Side-chain changes in a nanobody directed at a DUF1971 domain

The chemical problem at this site was a mixed surface. The target, a DUF1971 domain-containing protein from Alphaproteobacteria, presented aromatic and aliphatic side chains on its strands, beside loops rich in acidic residues. A binder had to cover the former without leaving charged groups buried and unpaired. All structures and effects on binding described here came from computational prediction, not from experiment.

Target sequence: MLNTFPNNLVRYSETSVFNEDTVPEGLQRNHKTKPGVWAKAVVTRGSIDYILEDTPEDVLRVDAGNFALIEPEVPHHVRVTGEVTFQLEFYRAQNT

Starting nanobody sequence: EVQLVESGGGLVQAGGSLRLSCVASGITLRLRLNAWYRQPPGNERDWVATIGVRYINYADSVKGRFTVSRDNAKNTLYLQMNSLEPEDTATYYCWDHNRDIWGQGTLVTVSS

Modelled complex:
């Protein structure tokens, strides 16, 4: 079951799996998701930093076995400093 | 050893107010999606309120009476409950979406 209440979020898309060499440059610069689109950056090896552009000093380190939750339209970027394996999953409301 | 510990529950007369706290240890609450749920006696757990970085939303039954907030410096999630009604009687739980972890709950009893 998806854990995002009360929006009934469903997974509808995902990226390929990235490593430290294949992470798109665009994820590592200021960007945001479309309206209504949530994402999870799911880490399976190593770690990433999830950084909000509004509060760049407030860094969330995400280790293997964990994820960052990316809210719609929130400007952010990912920072990779070492070996990593992660994937983005995209979610939106089911509109029921 | 990750824990969420709720407190602030108790007995209150209808029309009264309470503030619940949820102190996290072993994780930091900032940049996460956190929520309050409640379980009325003999009933299933119901969603109450959710707070994220920009996201905030409430169940219709509490909208305008309850306010969720978070103090990142104290690593604490709050629920301010005003204009309490007997129907608000429940055990209240905090929840961290990112780790899917629940607290053990704090009982709120609203007498008429």
């Amino acid at each position: 079951m998806l854990n995002t209440f009360p929006n009934n979020l469903v997974r509808y898309s995902e990226t390929s799996v990235f490593n430290e060499d294949t992470v798109p440059e665009g994820l590592q610069r200021n960007h945001k998701t479309k309206p209504g689109v949530w994402a999870k950056a799911v880490v399976t090896r190593g770690s990433i930093d999830y950084i909000l552009e509004d509060t760049p000093e407030d860094v969330l380190r995400v280790d293997a076995g964990n994820f960052a939750l990316i809210e719609p339209e929130v400007p952010h970027h990912v920072r990779v400093t070492g070996e990593v394996t992660f994937q983005l999953e995209f979610y939106r409301a089911q509109n029921t | 050893e990750v824990q969420l510990v709720e407190s602030g529950g108790g007995l209150v007369q209808a029309g009264g107010s309470l503030r619940l706290s949820c102190v996290a240890s072993g994780i930091t609450l900032r940049l996460r999606l956190n929520a309050w749920y409640r379980q009325p006696p003999g009933n299933e757990r119901d969603w109450v309120a959710t707070i994220g970085v920009r996201y905030i939303n409430y169940a219709d039954s509490v909208k305008g009476r309850f306010t969720v907030s978070r103090d990142n410096a104290k690593n604490t999630l709050y629920l301010q409950m005003n204009s309490l009604e007997p129907e608000d009687t429940a055990t209240y739980y905090c929840w961290d979406h990112n780790r899917d972890i629940w607290g053990q709950g704090t009982l709120v009893t609203v007498s008429s």

Residues were numbered sequentially along each chain, without an antibody numbering scheme. At the outset, the binder's CDR1 lay against target Leu52, Asp58 and Leu60, its CDR2 formed backbone hydrogen bonds to target Glu71, and its CDR3 rested on target Phe67 and Leu69. Every change was made in the binder, and each variant was built on and compared with the incumbent, the best design up to that point.

As a result of lysine in place of Gly52 in CDR2, predicted affinity fell sharply. The glycine had only grazed target Glu71, and the variant could not be placed reliably. There may have been too little room for a long side chain, even one able to pair with glutamate.

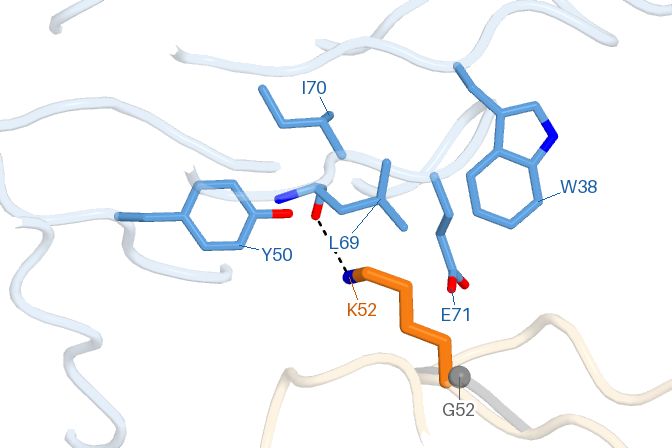
Lysine (orange) in place of binder Gly52 (gray), with target residues including Trp38, Leu69 and Glu71 in blue. Throughout, dashed lines are the polar contacts of just the one model drawn; the discussion ignores those that don't recur across predictions.

In silico, the affinity of the variant with tyrosine in place of Asn57 in CDR2 declined relative to the incumbent. The asparagine had made no lasting contact with the target and the variant's binding position was uncertain, so the contacts offered no explanation.

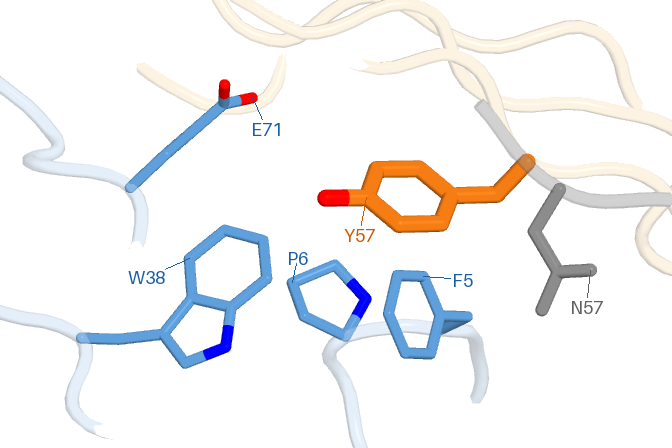
Tyrosine in place of binder Asn57, with target Phe5, Pro6, Trp38 and Glu71.

By the model's reckoning, arginine in place of Val53 in CDR2 gave a much weaker binder. The valine had packed against target Leu52 and Glu71 while its backbone hydrogen-bonded to Glu71. No dependable arrangement emerged with arginine, whose length and charge perhaps suited this partly nonpolar spot poorly.

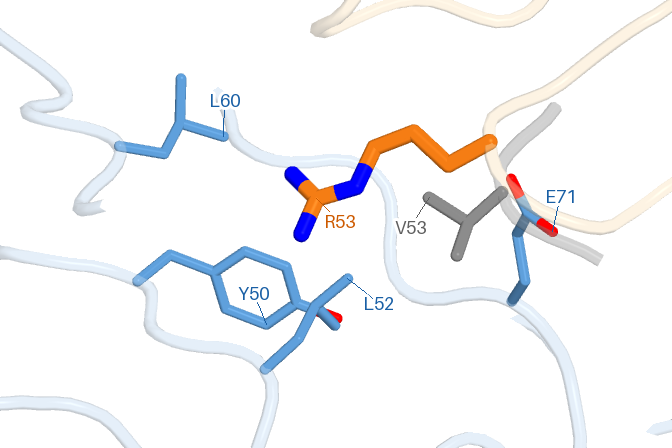
Arginine in place of binder Val53, with target Tyr50, Leu52, Leu60 and Glu71.

Tyrosine in place of Arg54 in CDR2, with threonine in place of Arg99 in CDR3, made predicted binding weaker. The tyrosine kept the contacts with target Glu71 and Val74, but exchanged a salt bridge to target Asp54 for a hydrogen bond and lost the bond to the target's Glu73 backbone. The threonine gave up a hydrogen bond to target Asn66. Either change could have been responsible.

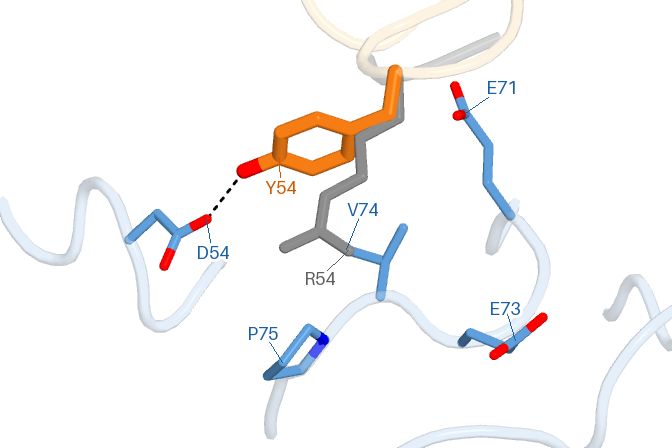
Tyrosine in place of binder Arg54, with target Asp54, Glu71, Glu73 and Val74.

With tyrosine in place of His97 in CDR3, computed affinity increased. The histidine had rested on target Phe67 and Leu69. The tyrosine retained both, also reached target Pro6 and Lys40, and hydrogen-bonded to that lysine, suggesting that a larger ring with a polar tip suited the patch. Elsewhere, binder Trp47 and Tyr55 gained packing on target Thr4 and Phe5, respectively. This variant became the incumbent.

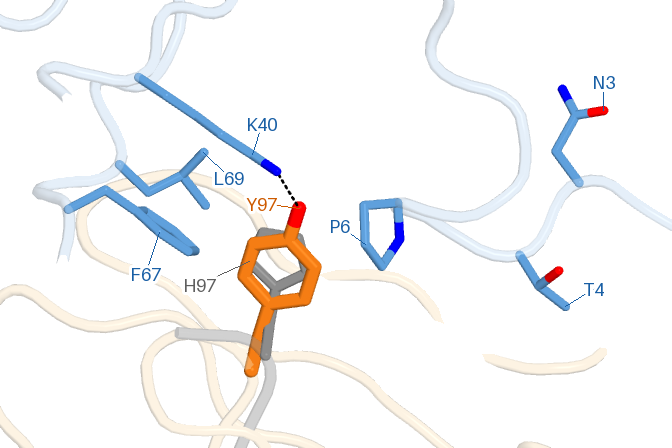
Tyrosine in place of binder His97, with target Pro6, Lys40, Phe67 and Leu69.

In silico, histidine in place of Val53 left affinity on par with the incumbent. The histidine preserved the packing on target Leu52 and the backbone bond to Glu71, and traded packing on Glu71 for a hydrogen bond to target Asp54. The exchange appeared to be even, and valine was retained.

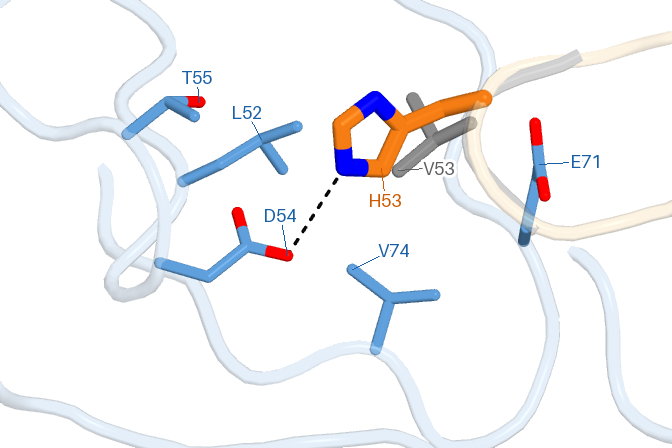
Histidine in place of binder Val53, with target Leu52, Asp54 and Glu71.

The model judged the variant with serine in place of Arg30 in CDR1, proline in place of Arg54 and glycine in place of Tyr55 in CDR2 a far weaker binder. It found no reliable binding position. The changes removed side chains that had formed salt bridges to target Asp58 and Asp54 and covered target Phe5 and Trp38. Proline also lacks a backbone NH, which may have disrupted bonding to target Glu71, but the individual effects could not be separated.

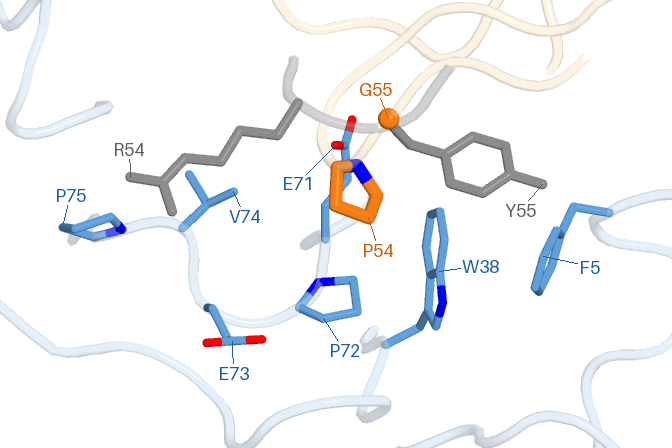
Proline and glycine in place of binder Arg54 and Tyr55, laid onto the earlier design's pose, with target Phe5, Trp38, Glu71 and Val74.

Isoleucine in place of Leu31 in CDR1, alanine in place of Gly52 and phenylalanine in place of Tyr97 together weakened modelled binding. The isoleucine kept target Leu60 but lost Leu52, and the alanine pressed against target Glu71. The phenylalanine, lacking the hydroxyl to bond with target Lys40, held only Phe67. The binder shifted, and its Arg54 lost the bond to the target's Glu73 backbone. No single change could be blamed.

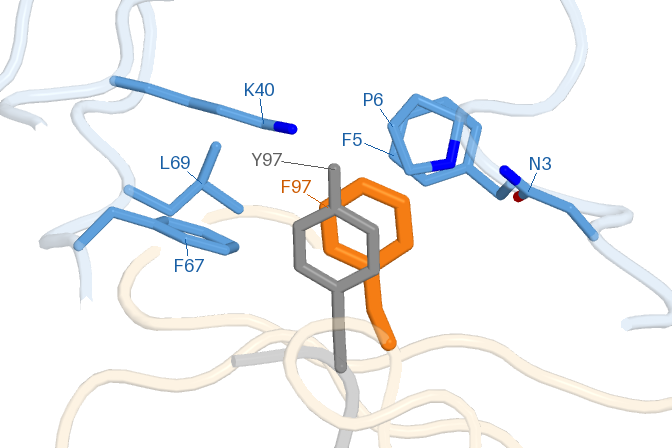
Phenylalanine in place of binder Tyr97, with target Pro6, Lys40, Phe67 and Leu69.

With tyrosine in place of Arg30, predicted affinity held about level. The ring still packed on target Asp58, while a hydrogen bond to target Thr55 replaced the salt bridge to Asp58. That charge pair therefore seemed replaceable, although the incumbent kept its arginine.

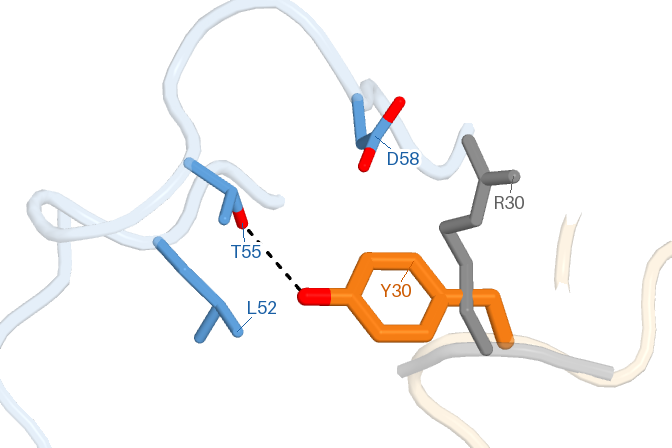
Tyrosine in place of binder Arg30, with target Leu52, Thr55 and Asp58.

In silico, lysine in place of Arg32 in CDR1, with aspartate in place of Asn98 in CDR3, lowered affinity steeply. The variant could not be positioned with confidence. Arg32 had lacked a stable contact, whereas Asn98 had lain on target Phe67. A carboxylate against that ring may have been unfavorable, though this change was not tested alone.

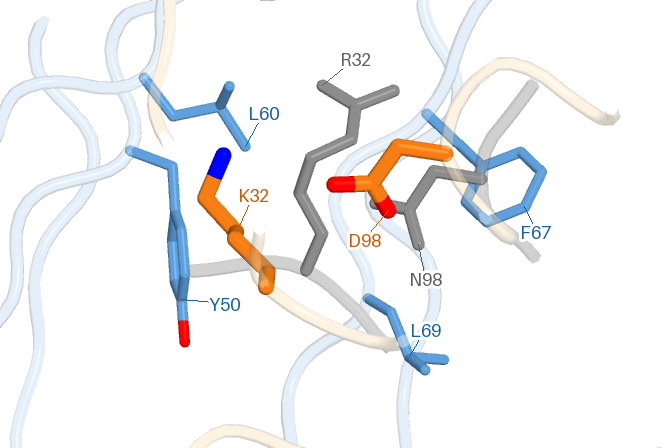
Lysine and aspartate in place of binder Arg32 and Asn98, laid onto the earlier design's pose, with target Tyr50, Leu60, Phe67 and Leu69.

By the model's reckoning, serine in place of Arg32, isoleucine in place of Thr50 in CDR2 and lysine in place of Arg99 produced a stronger binder. Position 32 remained without steady contact. The isoleucine brushed target Phe5 and Pro6, where threonine had brushed only Phe5, and the lysine hydrogen-bonded to target Asn66, which the arginine by then only skimmed. These modest differences did not single out a cause, and all three changes were carried forward.

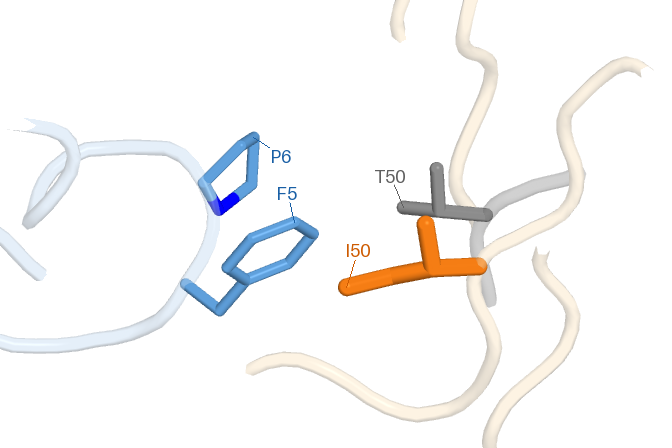
Isoleucine in place of binder Thr50, with target Phe5 and Pro6.

Arginine in place of Gly52, with phenylalanine in place of Tyr97, made predicted binding much weaker. Yet the arginine packed on target Trp38 and Leu69, hydrogen-bonded to the Leu69 backbone and formed a salt bridge with Glu71. The phenylalanine stayed on the target's Lys40 and Leu69 and gained Phe5 and Phe67, but lost Pro6 and the hydrogen bond to Lys40. That lost bond or crowding at position 52 may have outweighed the new contacts.

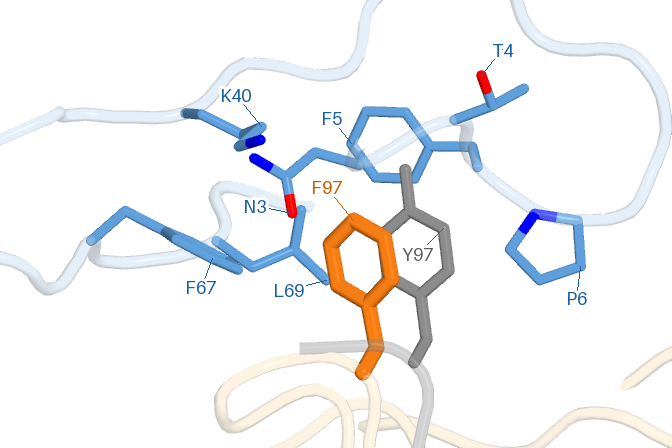
Phenylalanine in place of binder Tyr97, with target Phe5, Pro6, Lys40, Phe67 and Leu69.

As a result of arginine in place of Trp95 in CDR3, computed affinity decreased greatly. Neither residue touched the target consistently in this comparison. However, the binder moved, separating its Tyr97 from target Lys40 and breaking the bond from its Arg54 to the target's Glu73 backbone. The tryptophan probably supported the arrangement of the binding loops.

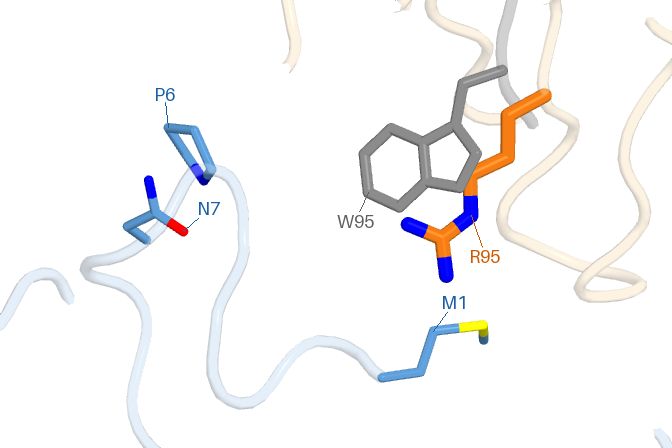
Arginine in place of binder Trp95, with target Met1, Pro6 and Asn7.

In silico, phenylalanine in place of Leu31, with asparagine in place of Asp100 in CDR3, improved affinity over the incumbent. The leucine had covered target Leu52 and Leu60, and the ring extended this to Tyr50, Asp58 and Val59. Binder Val53 gained packing on target Val74, and binder Arg30 exchanged a hydrogen bond to the target's Val59 backbone for one to Thr55. Position 100 had no steady contact before or after, so broader packing was the likelier cause, though it was not isolated. Both changes were kept.

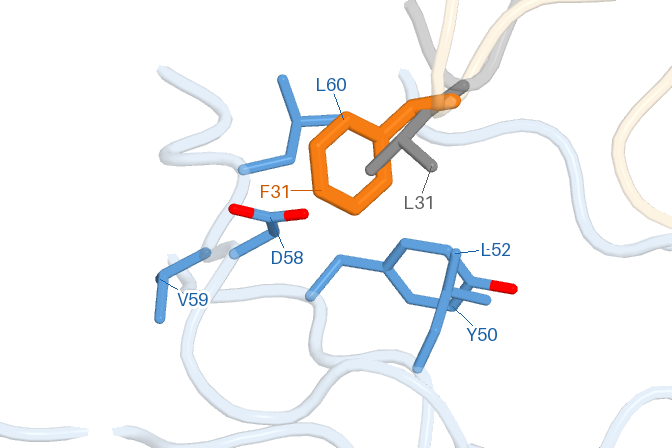
Phenylalanine in place of binder Leu31, with target Tyr50, Leu52, Asp58, Val59 and Leu60.

The model rated the variant with histidine in place of Phe31 and methionine in place of Tyr55 a weaker binder. The histidine hydrogen-bonded to target Asp58 but packed only on Leu60. The methionine kept target Trp38 and the backbone bond to Glu71 while losing Phe5, and binder Val53 left target Val74. Reduced nonpolar coverage at either position plausibly accounted for the decline.

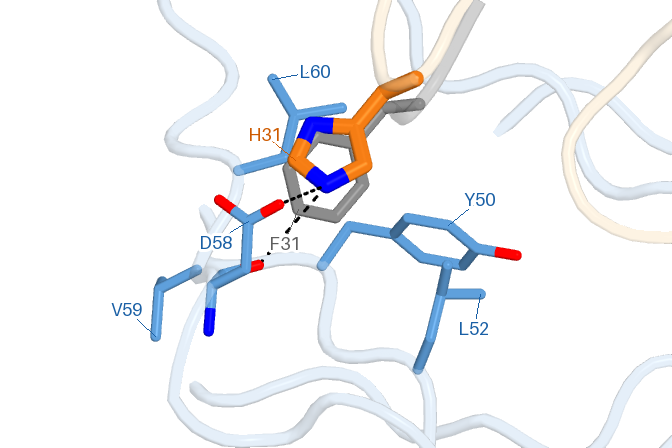
Histidine in place of binder Phe31, with target Tyr50, Leu52, Asp58, Val59 and Leu60.

Glycine in place of Arg54, serine in place of Tyr55 and glutamate in place of Tyr97 made modelled binding far weaker. Positions 54 and 55 still hydrogen-bonded to target Glu71, but lost their contacts with target Glu73, Val74, Phe5 and Trp38. The glutamate touched only target Pro6 and formed no salt bridge with Lys40. The bonds to Glu71 apparently could not compensate for so much lost packing.

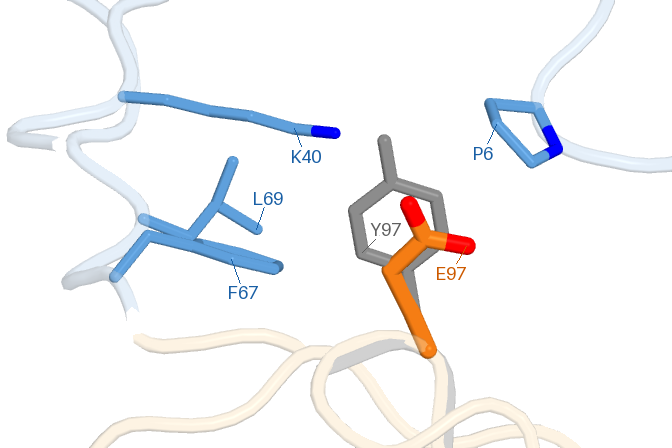
Glutamate in place of binder Tyr97, with target Pro6, Lys40, Phe67 and Leu69.

The best design overall carried Phe31, Ser32, Ile50, Tyr97, Lys99 and Asn100 as its changes. It was predicted to bind far better than the starting nanobody, with a confidently modelled interface.

Final nanobody sequence: EVQLVESGGGLVQAGGSLRLSCVASGITLRFSLNAWYRQPPGNERDWVAIIGVRYINYADSVKGRFTVSRDNAKNTLYLQMNSLEPEDTATYYCWDYNKNIWGQGTLVTVSS

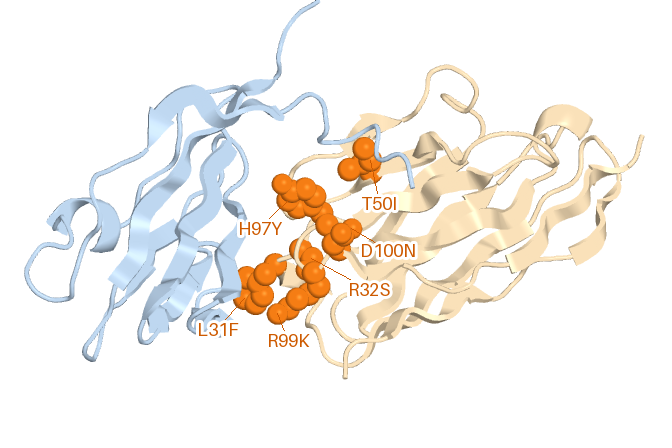
The final complex, with the target in pale blue, the binder in pale orange and the side chains that differ from the start as orange spheres.

Overall, the predictions favored aromatic coverage of the target's nonpolar patches. The clearest case was binder Tyr97, spanning target Pro6, Phe67 and Leu69 while hydrogen-bonding to Lys40. Evidence from combined changes also supported Phe31 over target Tyr50, Leu52 and Leu60, and Tyr55 over target Phe5 and Trp38. Binder positions 53 to 55 supplied backbone bonds to target Glu71, with Arg54 reaching Glu73 and Val74. At the margin, binder Asn98 lay on target Phe67 and Lys99 bonded to Asn66. There was latitude for valine or histidine at binder position 53, and for arginine or tyrosine at 30. The predictions argued against arginine at binder positions 53 and 95, tyrosine at 57 and long side chains in place of Gly52, and, less directly, against acidic residues at 97 or 98 and loss of the Tyr97 hydroxyl.